# An antibody Fv against a Mesorhizobium multiubiquitin domain-containing protein

The starting design was an antibody Fv that sat, mainly through its heavy chain, across the strands and loops of a multiubiquitin domain-containing protein from an unclassified Mesorhizobium. Every structure and effect on binding described here came from computation, not experiment.

Target: MSDNEHGDKHDDKHDDNFEFYIDGTLYTTDQHHLTGLQIKTIGQVQGNFLLYEEAEGDKPDMAVSDGQTVTFNRGHVRHFFSVPPATFGWN

Starting design: VH: EVQLVESGGGLVQPGGSLRLSCAASGFTSRSSFRHWVRQAPGKGLEWVASIVPGAGTAYYADSVKGRFTISADTSKNTAYLQMNSLRAEDTAVYYCARAARRGGGGLSLDFDYWGQGTLVTVSS VL: DIQMTQSPSSLSASVGDRVTITCRASQDIGNYLAWYQQKPGKAPKLLIYSASSLQSGVPSRFSGSRSGTDFTLTISSLQPEDFATYYCQQSNYGFVYITFGQGTKVEIK

Here is the predicted structure of the unmutated complex.
């Protein structure tokens, strides 16, 4: 997602990146959309781990499947964490 | 600032039940693992159970599967260990611990904070 | 599953000695190994994580290393406060269970 035009003003340099956390670490992307698998790849999360997004309040956290598309909005920082499967380790 | 405080230990007969609590303060991450690790008198450390509170995913050692249930209440920042069908070999100090999440996508389960422990005695 | 074989079970040493404790994993666990110190009546304290990384607040005389599935905790110059029991722990979440070594008691000679 390259910007075709550059502003040289000091205050006009915007981060065109969207911010999100994975397992407490901050990441950025210039993509408006990432799949769950792409998010895990950015965070170096093992492929067999499940990705979850933190919910607000007392609502349960929601799984984000590998094929599910997450849409990022400017100013809305998303918070993810990874969880090994319930039968964790290699079987 | 991070504190874990166990409670609920005591004396119980074989076959009985106890519920342990682990109240946490100084952190509220729903993604942080909470663990129970036990130590029988004069013995080494034995992992018992783990939970990711926000996801509700729980993990158990073979020695306690089917008898113990770990749970969490995220609104109280508290994890619980329900221990049923207790046996003499369950006698131990039970520690609550938090696993550190290390950056870089690796999920290391090293226990950076521990509670003071609560003693469970199963007397025949 | 993963067994952690720790040796020796105990050792006697004098203040100033170099102390080495070993831990062998039954399978490749990568660098995911932690070392703990435990004093009587107290909870364990994390010393080393990821095989060789020193936990904040831990003196630099403690170090960890890895050679394949063999892991070593070294105390370069033993101090009076270092007499304790030490445990290794397999910390790689890709394996079925969290496992500890049996412990090594370090006693004053």
């Amino acid at each position: 997602m390259s910007d075709n035009e550059h502003g040289d003003k000091h205050d006009d340099k915007h981060d065109d990146n969207f911010e999100f956390y994975i397992d407490g670490t901050l990441y950025t992307t210039d993509q408006h959309h990432l799949t769950g698998l792409q998010i895990k790849t950015i965070g170096q999360v093992q492929g067999n781990f499940l990705l979850y997004e933190e919910a607000e309040g007392d609502k349960p956290d929601m799984a984000v499947s590998d094929g599910q598309t997450v849409t990022f909005n400017r100013g809305h920082v998303r918070h993810f964490f990874s969880v090994p499967p319930a039968t964790f380790g290699w079987n | 600032e991070v504190q874990l405080v166990e409670s609920g230990g005591g004396l119980v007969q074989p076959g009985g039940s106890l519920r342990l609590s682990c109240a946490a303060s100084g952190f509220t991450s729903r993604s942080s693992f909470r663990h129970w690790v036990r130590q029988a008198p004069g013995k080494g450390l034995e992992w018992v159970a783990s939970i990711v509170p926000g996801a509700g995913t729980a993990y158990y050692a073979d020695s306690v599967k089917g008898r113990f249930t770990i749970s969490a209440d995220t609104s109280k920042n508290t994890a619980y260990l329900q221990m049923n069908s207790l046996r003499a070999e369950d006698t131990a100090v039970y520690y609550c611990a938090r696993a550190a999440r290390r950056g870089g996508g690796g999920l290391s389960l090293d226990f950076d904070y521990w509670g003071q422990g609560t003693l469970v005695t199963v007397s025949s | 599953d993963i067994q952690m074989t720790q040796s020796p079970s105990s050792l006697s040493a004098s203040v100033g000695d170099r102390v080495t404790i070993t831990c062998r994993a039954s399978q490749d666990i990568g660098n995911y190994l932690a070392w703990y110190q435990q004093k009587p009546g107290k909870a364990p304290k994390l010393l080393i994580y990821s095989a060789s990384s020193l936990q904040s607040g831990v003196p630099s005389r403690f170090s960890g290393s890895r050679s394949g599935t063999d892991f070593t905790l070294t105390i370069s110059s033993l101090q009076p406060e270092d007499f304790a029991t030490y445990y290794c722990q397999q910390s790689n979440y890709g394996f079925v269970y969290i496992t500890f070594g049996q412990g090594t008691k370090v006693e004053i000679k």

Binder residues carry HC or LC for the heavy or light chain, and unprefixed residues are the target's. Numbering is sequential along each chain.

HC R30 formed a salt bridge with D61 and hydrogen-bonded to the loop backbone at A55, G57 and K59. CDR-H2 covered a hydrophobic patch of Y52, F81, V83 and A86. HC R101 paired with D23 and bonded to the S82 backbone, while LC Y93 rested on F49.

## The hydrophobic patch and its charged flanks

The first candidate combined HC T57R, HC R101Y and LC F95N, and was predicted to bind more weakly than the start, which remained the current lead. It could not be placed reliably. HC T57 had lain against V83 and A86, while LC F95 had no stable contact. Putting charge on that patch and removing the partner of D23 were both plausible costs.

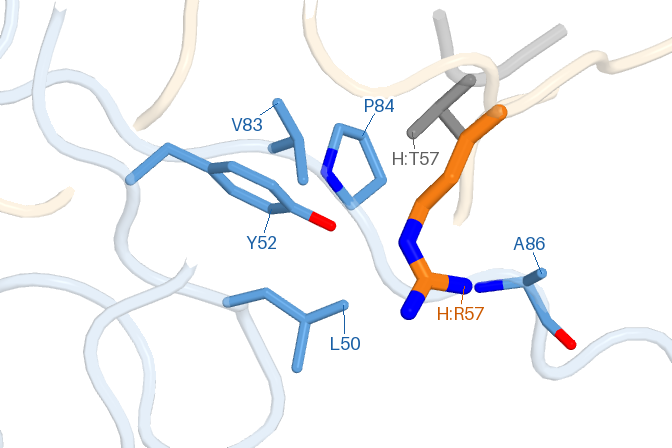
HC T57R near Y52, V83 and A86, with the old side chain gray, the new one orange and target residues blue. Here and below, any dashes link polar atoms that lie close in one sampled model; a bond that most other predictions lack is treated as absent in the text.

For HC R30K, HC T57V and LC Y97I, the computed consequence was a gain in binding, making this the current lead. Lysine kept arginine's polar contacts and also packed against D61. Valine lay on Y52 and A86, plausibly suiting them better than a polar threonine, while LC 97 stayed unengaged. The pose shifted, adding hydrogen bonds from HC G54 to D61, HC Y60 to T87 and HC T74 to D58, and no substitution could take sole credit.

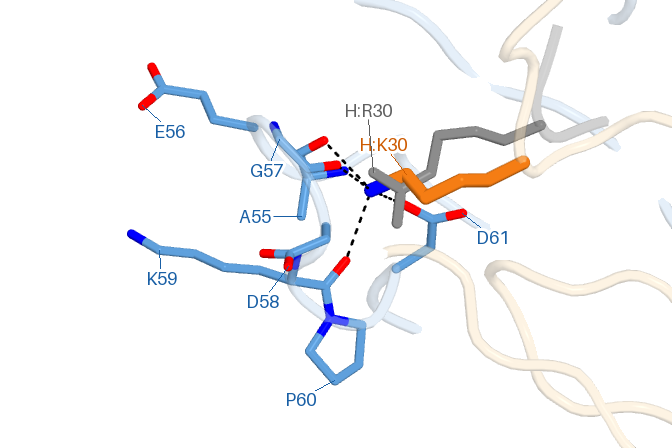
HC R30K beside the target loop from A55 to D61.

With HC K30G and HC Y59W, predicted binding worsened. No dependable pose emerged, but glycine could not replace lysine's salt bridge, and tryptophan lacked the hydroxyl with which tyrosine probably bonded to the P84 backbone.

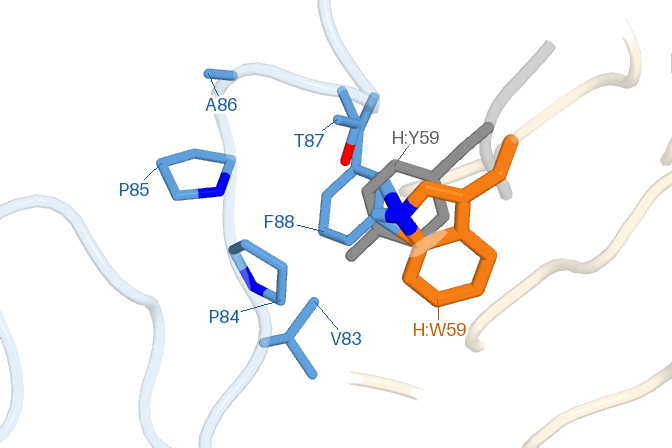
HC Y59W with target residues V83 through F88.

The candidate carrying HC A55I, HC R101Y and LC Y93F was modelled as weaker than the current lead. Its placement was uncertain. Isoleucine may have crowded the spot where alanine met Y52 and F81, and the charge facing D23 was again gone. LC Y93 had only grazed Q46 and F49.

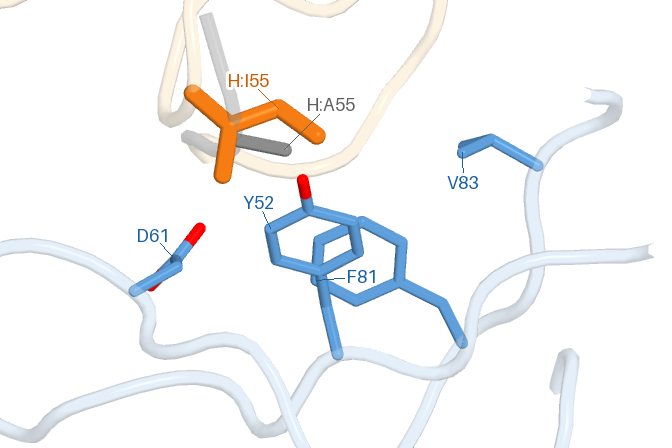
HC A55I among Y52, D61, F81 and V83.

## Backbone contacts of the heavy-chain loops

HC S32D, HC A99S and HC G106P brought a predicted gain and were carried forward. None of the new residues held a target contact, and the old glycine had merely brushed Q44. Nearby, HC R101 packed against D23 and HC G103 bonded to its backbone, although HC Y60 lost its bond to T87. An indirect effect on loop shape seemed possible.

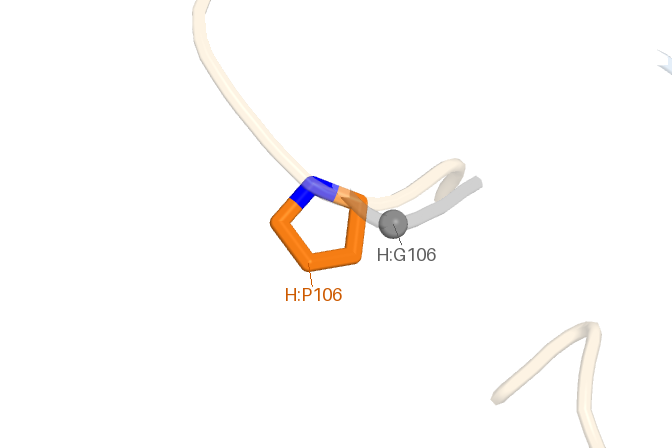
HC G106P, with no target residue close enough to be drawn.

The computed verdict on HC S31V, HC G54A and HC Y59S was much worse binding. There was no trustworthy pose to inspect. HC S31 had touched F81, and HC G54 had made a backbone bond with D61 that perhaps needed glycine's conformational freedom. Serine was probably too short to replace tyrosine over P84 and A86.

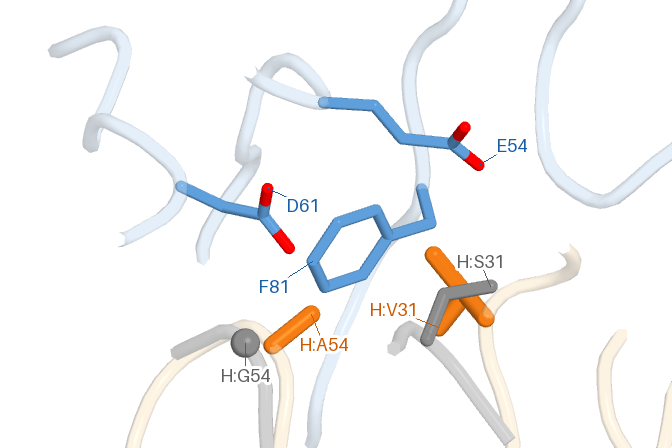
HC S31V and HC G54A, laid onto the earlier design's pose, near E54, D61 and F81.

Built from the same lead, the HC V57Y and HC Y59A candidate was predicted to be far weaker. The new tyrosine lay on V83 and P84, whereas valine had met Y52 and A86. Alanine lost both the packing and the P84 hydrogen bond of HC Y59, and HC V52 came off F81. An aromatic ring at HC 57 apparently could not stand in for one at HC 59.

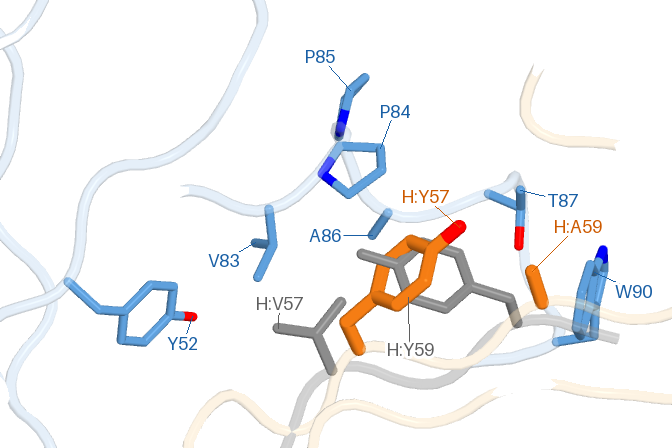
HC V57Y and HC Y59A with Y52, V83, P84, P85 and A86.

Pairing HC A58T with HC G103P gave a modelled gain and a new current lead. Alanine had only skimmed A86 and T87, but threonine made a backbone-to-backbone hydrogen bond with T87, perhaps because β-branched residues favor an extended chain. Proline gave up glycine's bond to D23 and scarcely reached G24.

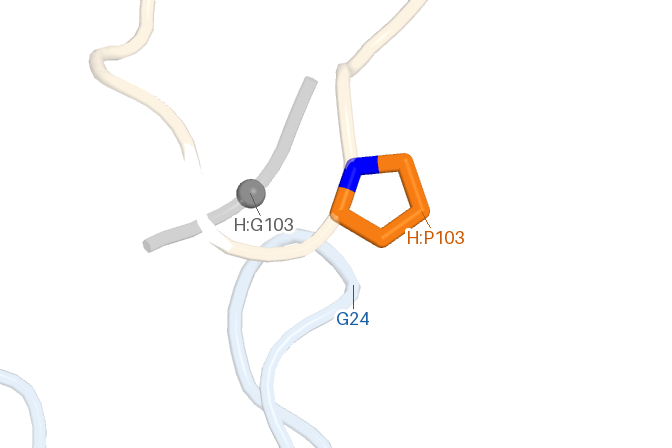
HC G103P near G24, with the old binder laid onto the new pose.

## CDR-H1 and the acidic loop

Predicted binding worsened with the reversions HC K30R and HC T58A. Arginine kept the D61 salt bridge but lost lysine's bond to A55 and its packing on D58 and D61. Alanine lost the T87 backbone bond, and HC T74 let go of D58.

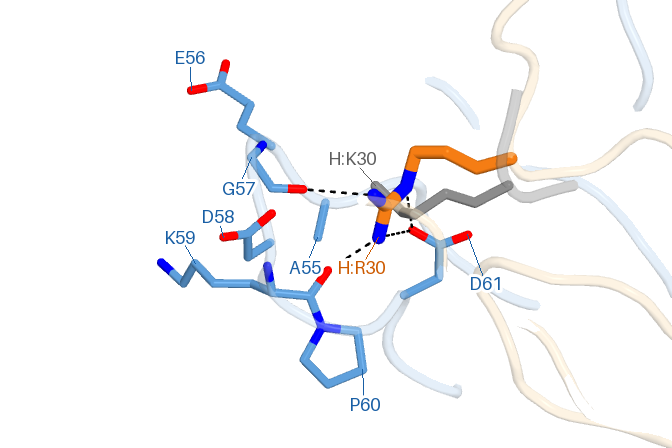
HC K30R with A55, G57, D58, K59 and D61.

The next candidate, HC K30R with HC P103G and HC L107I, was also computed to be the weaker binder. Glycine touched D23 and T25 lightly, and isoleucine lost leucine's faint contact with S82. The A55 bond and the D58 contacts vanished again, suggesting that lysine's compact ammonium group fitted this loop better than a broad guanidinium, though that substitution was never tested alone.

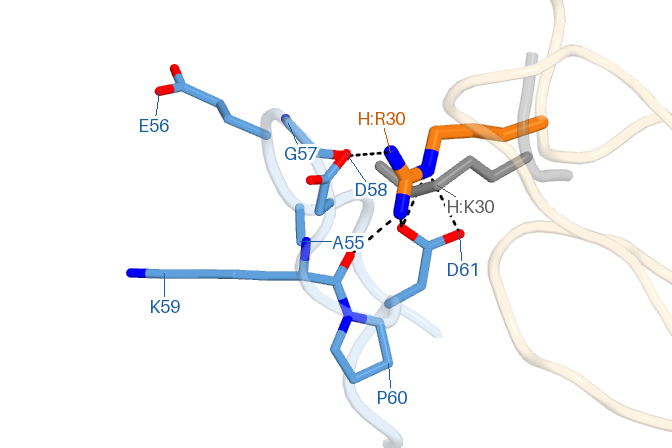
HC K30R against target residues A55 through D61.

The predicted consequence of HC S31K and LC F95D was a gain, and both joined the current lead. Lysine preserved serine's contact with F81 and reached E54 to form a salt bridge. HC V57 added packing on L50, as did HC Y60 on T87. LC 95 made no lasting contact in either form, so the new charge pair was the likelier explanation, although it was not isolated.

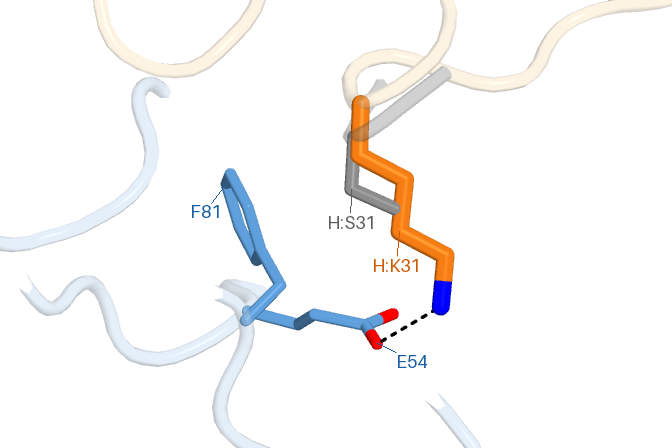
HC S31K beside E54 and F81.

## The CDR-L3 edge and the central strands

For HC G54A, HC R101I and LC G94F, modelled binding worsened sharply. The complex could not be modelled with confidence. Isoleucine removed the charge facing D23, alanine again replaced the glycine bonded to D61, and phenylalanine added bulk where LC G94 had just grazed N48, F49, P84 and P85.

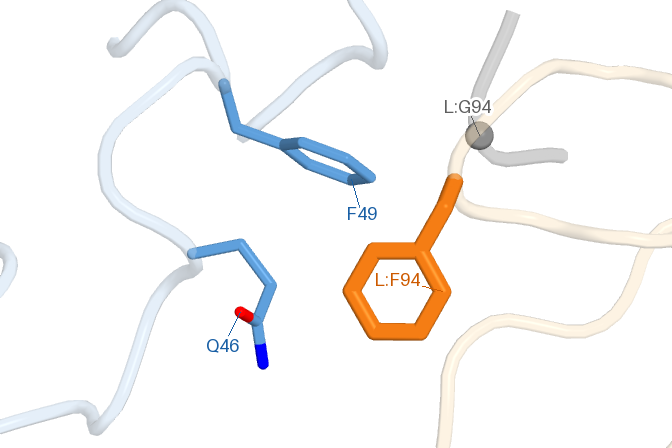
LC G94F near Q46 and F49.

HC K30L, HC A55Y and LC Y93L made a far weaker predicted binder. Its pose was unresolved, leaving only inference. Leucine could not supply lysine's polar bonds, tyrosine may have been too large against Y52 and F81, and LC 93 lost the ring that had met F49.

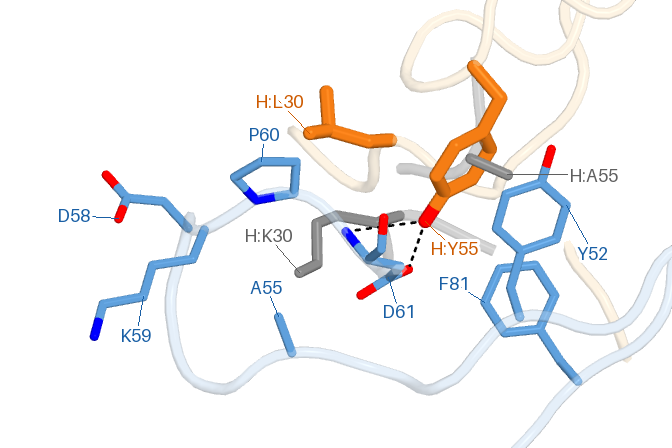
HC K30L and HC A55Y with Y52, D58, D61 and F81.

HC V52E with LC Y93H produced a large computed loss. No reliable placement was found. Valine had packed against V83, where burying a carboxylate would probably be costly, and histidine offered F49 a smaller, more polar ring.

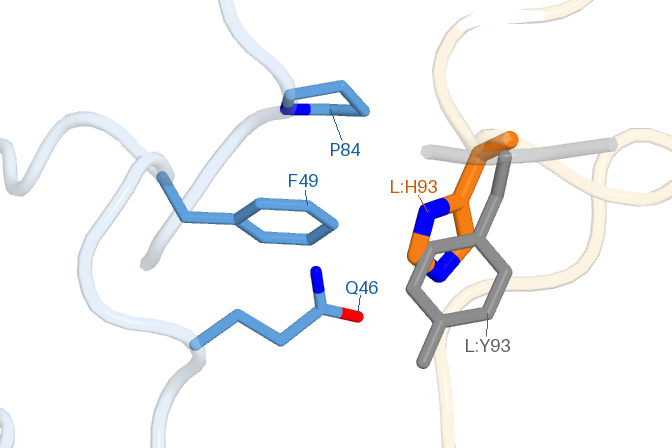
LC Y93H, laid onto the earlier design's pose, near Q46, F49 and P84.

## CDR-H2 packing and the salt bridges

The verdict on HC P53R and HC V57A was much poorer predicted binding. Valine had spanned L50, Y52, V83 and A86, whereas alanine hardly reached V83. Arginine only brushed D61, replacing a proline that had no steady contact but may have shaped the loop. Packing also disappeared between HC K31 and F81, and from HC Y60 and HC K65 to T87.

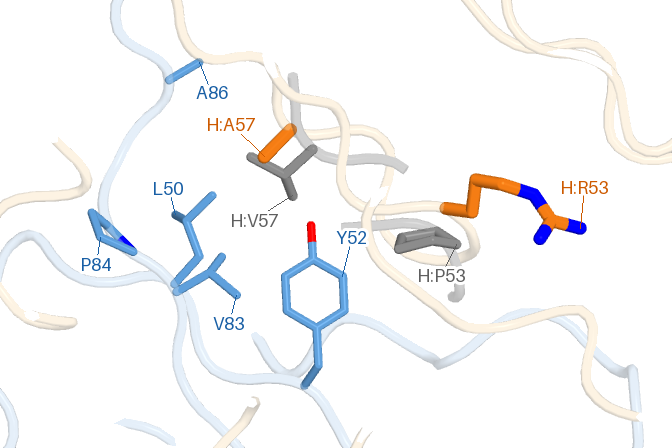
HC V57A and HC P53R with L50, Y52, V83 and A86.

The HC K30I and HC R101M candidate was expected to bind far more weakly than the current lead. Isoleucine retained only the packing on D58, and methionine merely skimmed D23, F81 and S82. The salt bridges and hydrogen bonds at both positions were gone, suggesting that hydrophobic bulk could not replace a charged donor.

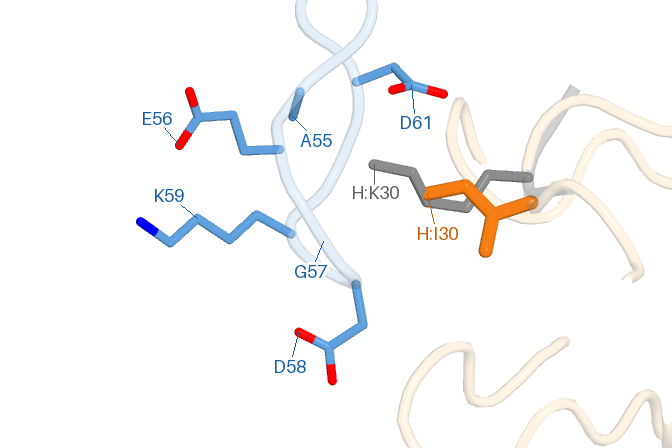
HC K30I beside A55, G57, D58, K59 and D61.

HC K30I, HC K31E and HC G54P together gave a large predicted loss. The geometry was too uncertain to read, but each had a plausible cost. Isoleucine removed the charge facing D61, glutamate put like charge near E54, and proline constrained a backbone that had bonded to D61.

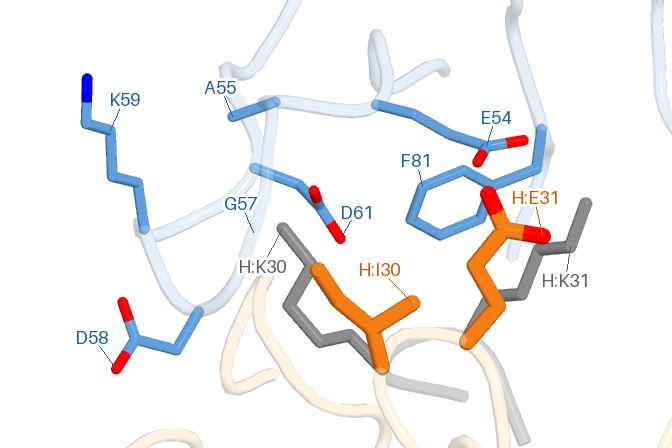
HC K30I and HC K31E, laid onto the earlier design's pose, near E54, D58, D61 and F81.

## The interface as a whole

The best design was the lead formed by adding HC S31K and LC F95D. It also carried HC R30K, HC S32D, HC T57V, HC A58T, HC A99S, HC G103P, HC G106P and LC Y97I. It was predicted to bind far better than the start, with a confidently modelled interface.

Final design: VH: EVQLVESGGGLVQPGGSLRLSCAASGFTSKKDFRHWVRQAPGKGLEWVASIVPGAGVTYYADSVKGRFTISADTSKNTAYLQMNSLRAEDTAVYYCARSARRPGGPLSLDFDYWGQGTLVTVSS VL: DIQMTQSPSSLSASVGDRVTITCRASQDIGNYLAWYQQKPGKAPKLLIYSASSLQSGVPSRFSGSRSGTDFTLTISSLQPEDFATYYCQQSNYGDVIITFGQGTKVEIK

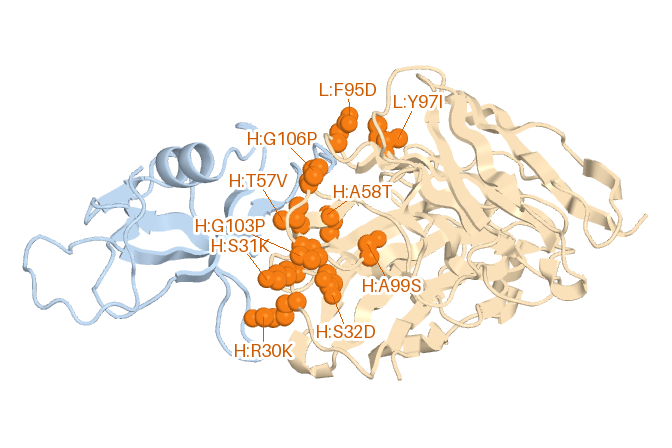
The whole final complex, with the target pale blue, the binder pale orange and side chains that differ from the start as orange spheres.

The predictions favored positive charges flanking a closely fitted hydrophobic center. That meant lysine at HC 30 for D61 and the adjoining loop backbone, lysine at HC 31 for E54, and arginine at HC 101 for D23 and S82. In the center they favored modest nonpolar side chains, HC V52, HC A55 and HC V57, over L50, Y52, F81 and V83, with tyrosine at HC 59 along P84 to A86. HC G54 and HC T58 supplied backbone bonds, and LC Y93 met F49.

Because substitutions always came in groups, these individual preferences remained inferences. The predictions argued against removing or reversing the positive charges, putting charge on the hydrophobic patch, enlarging HC G54 or HC A55, making HC V57 much smaller or larger, and replacing HC Y59.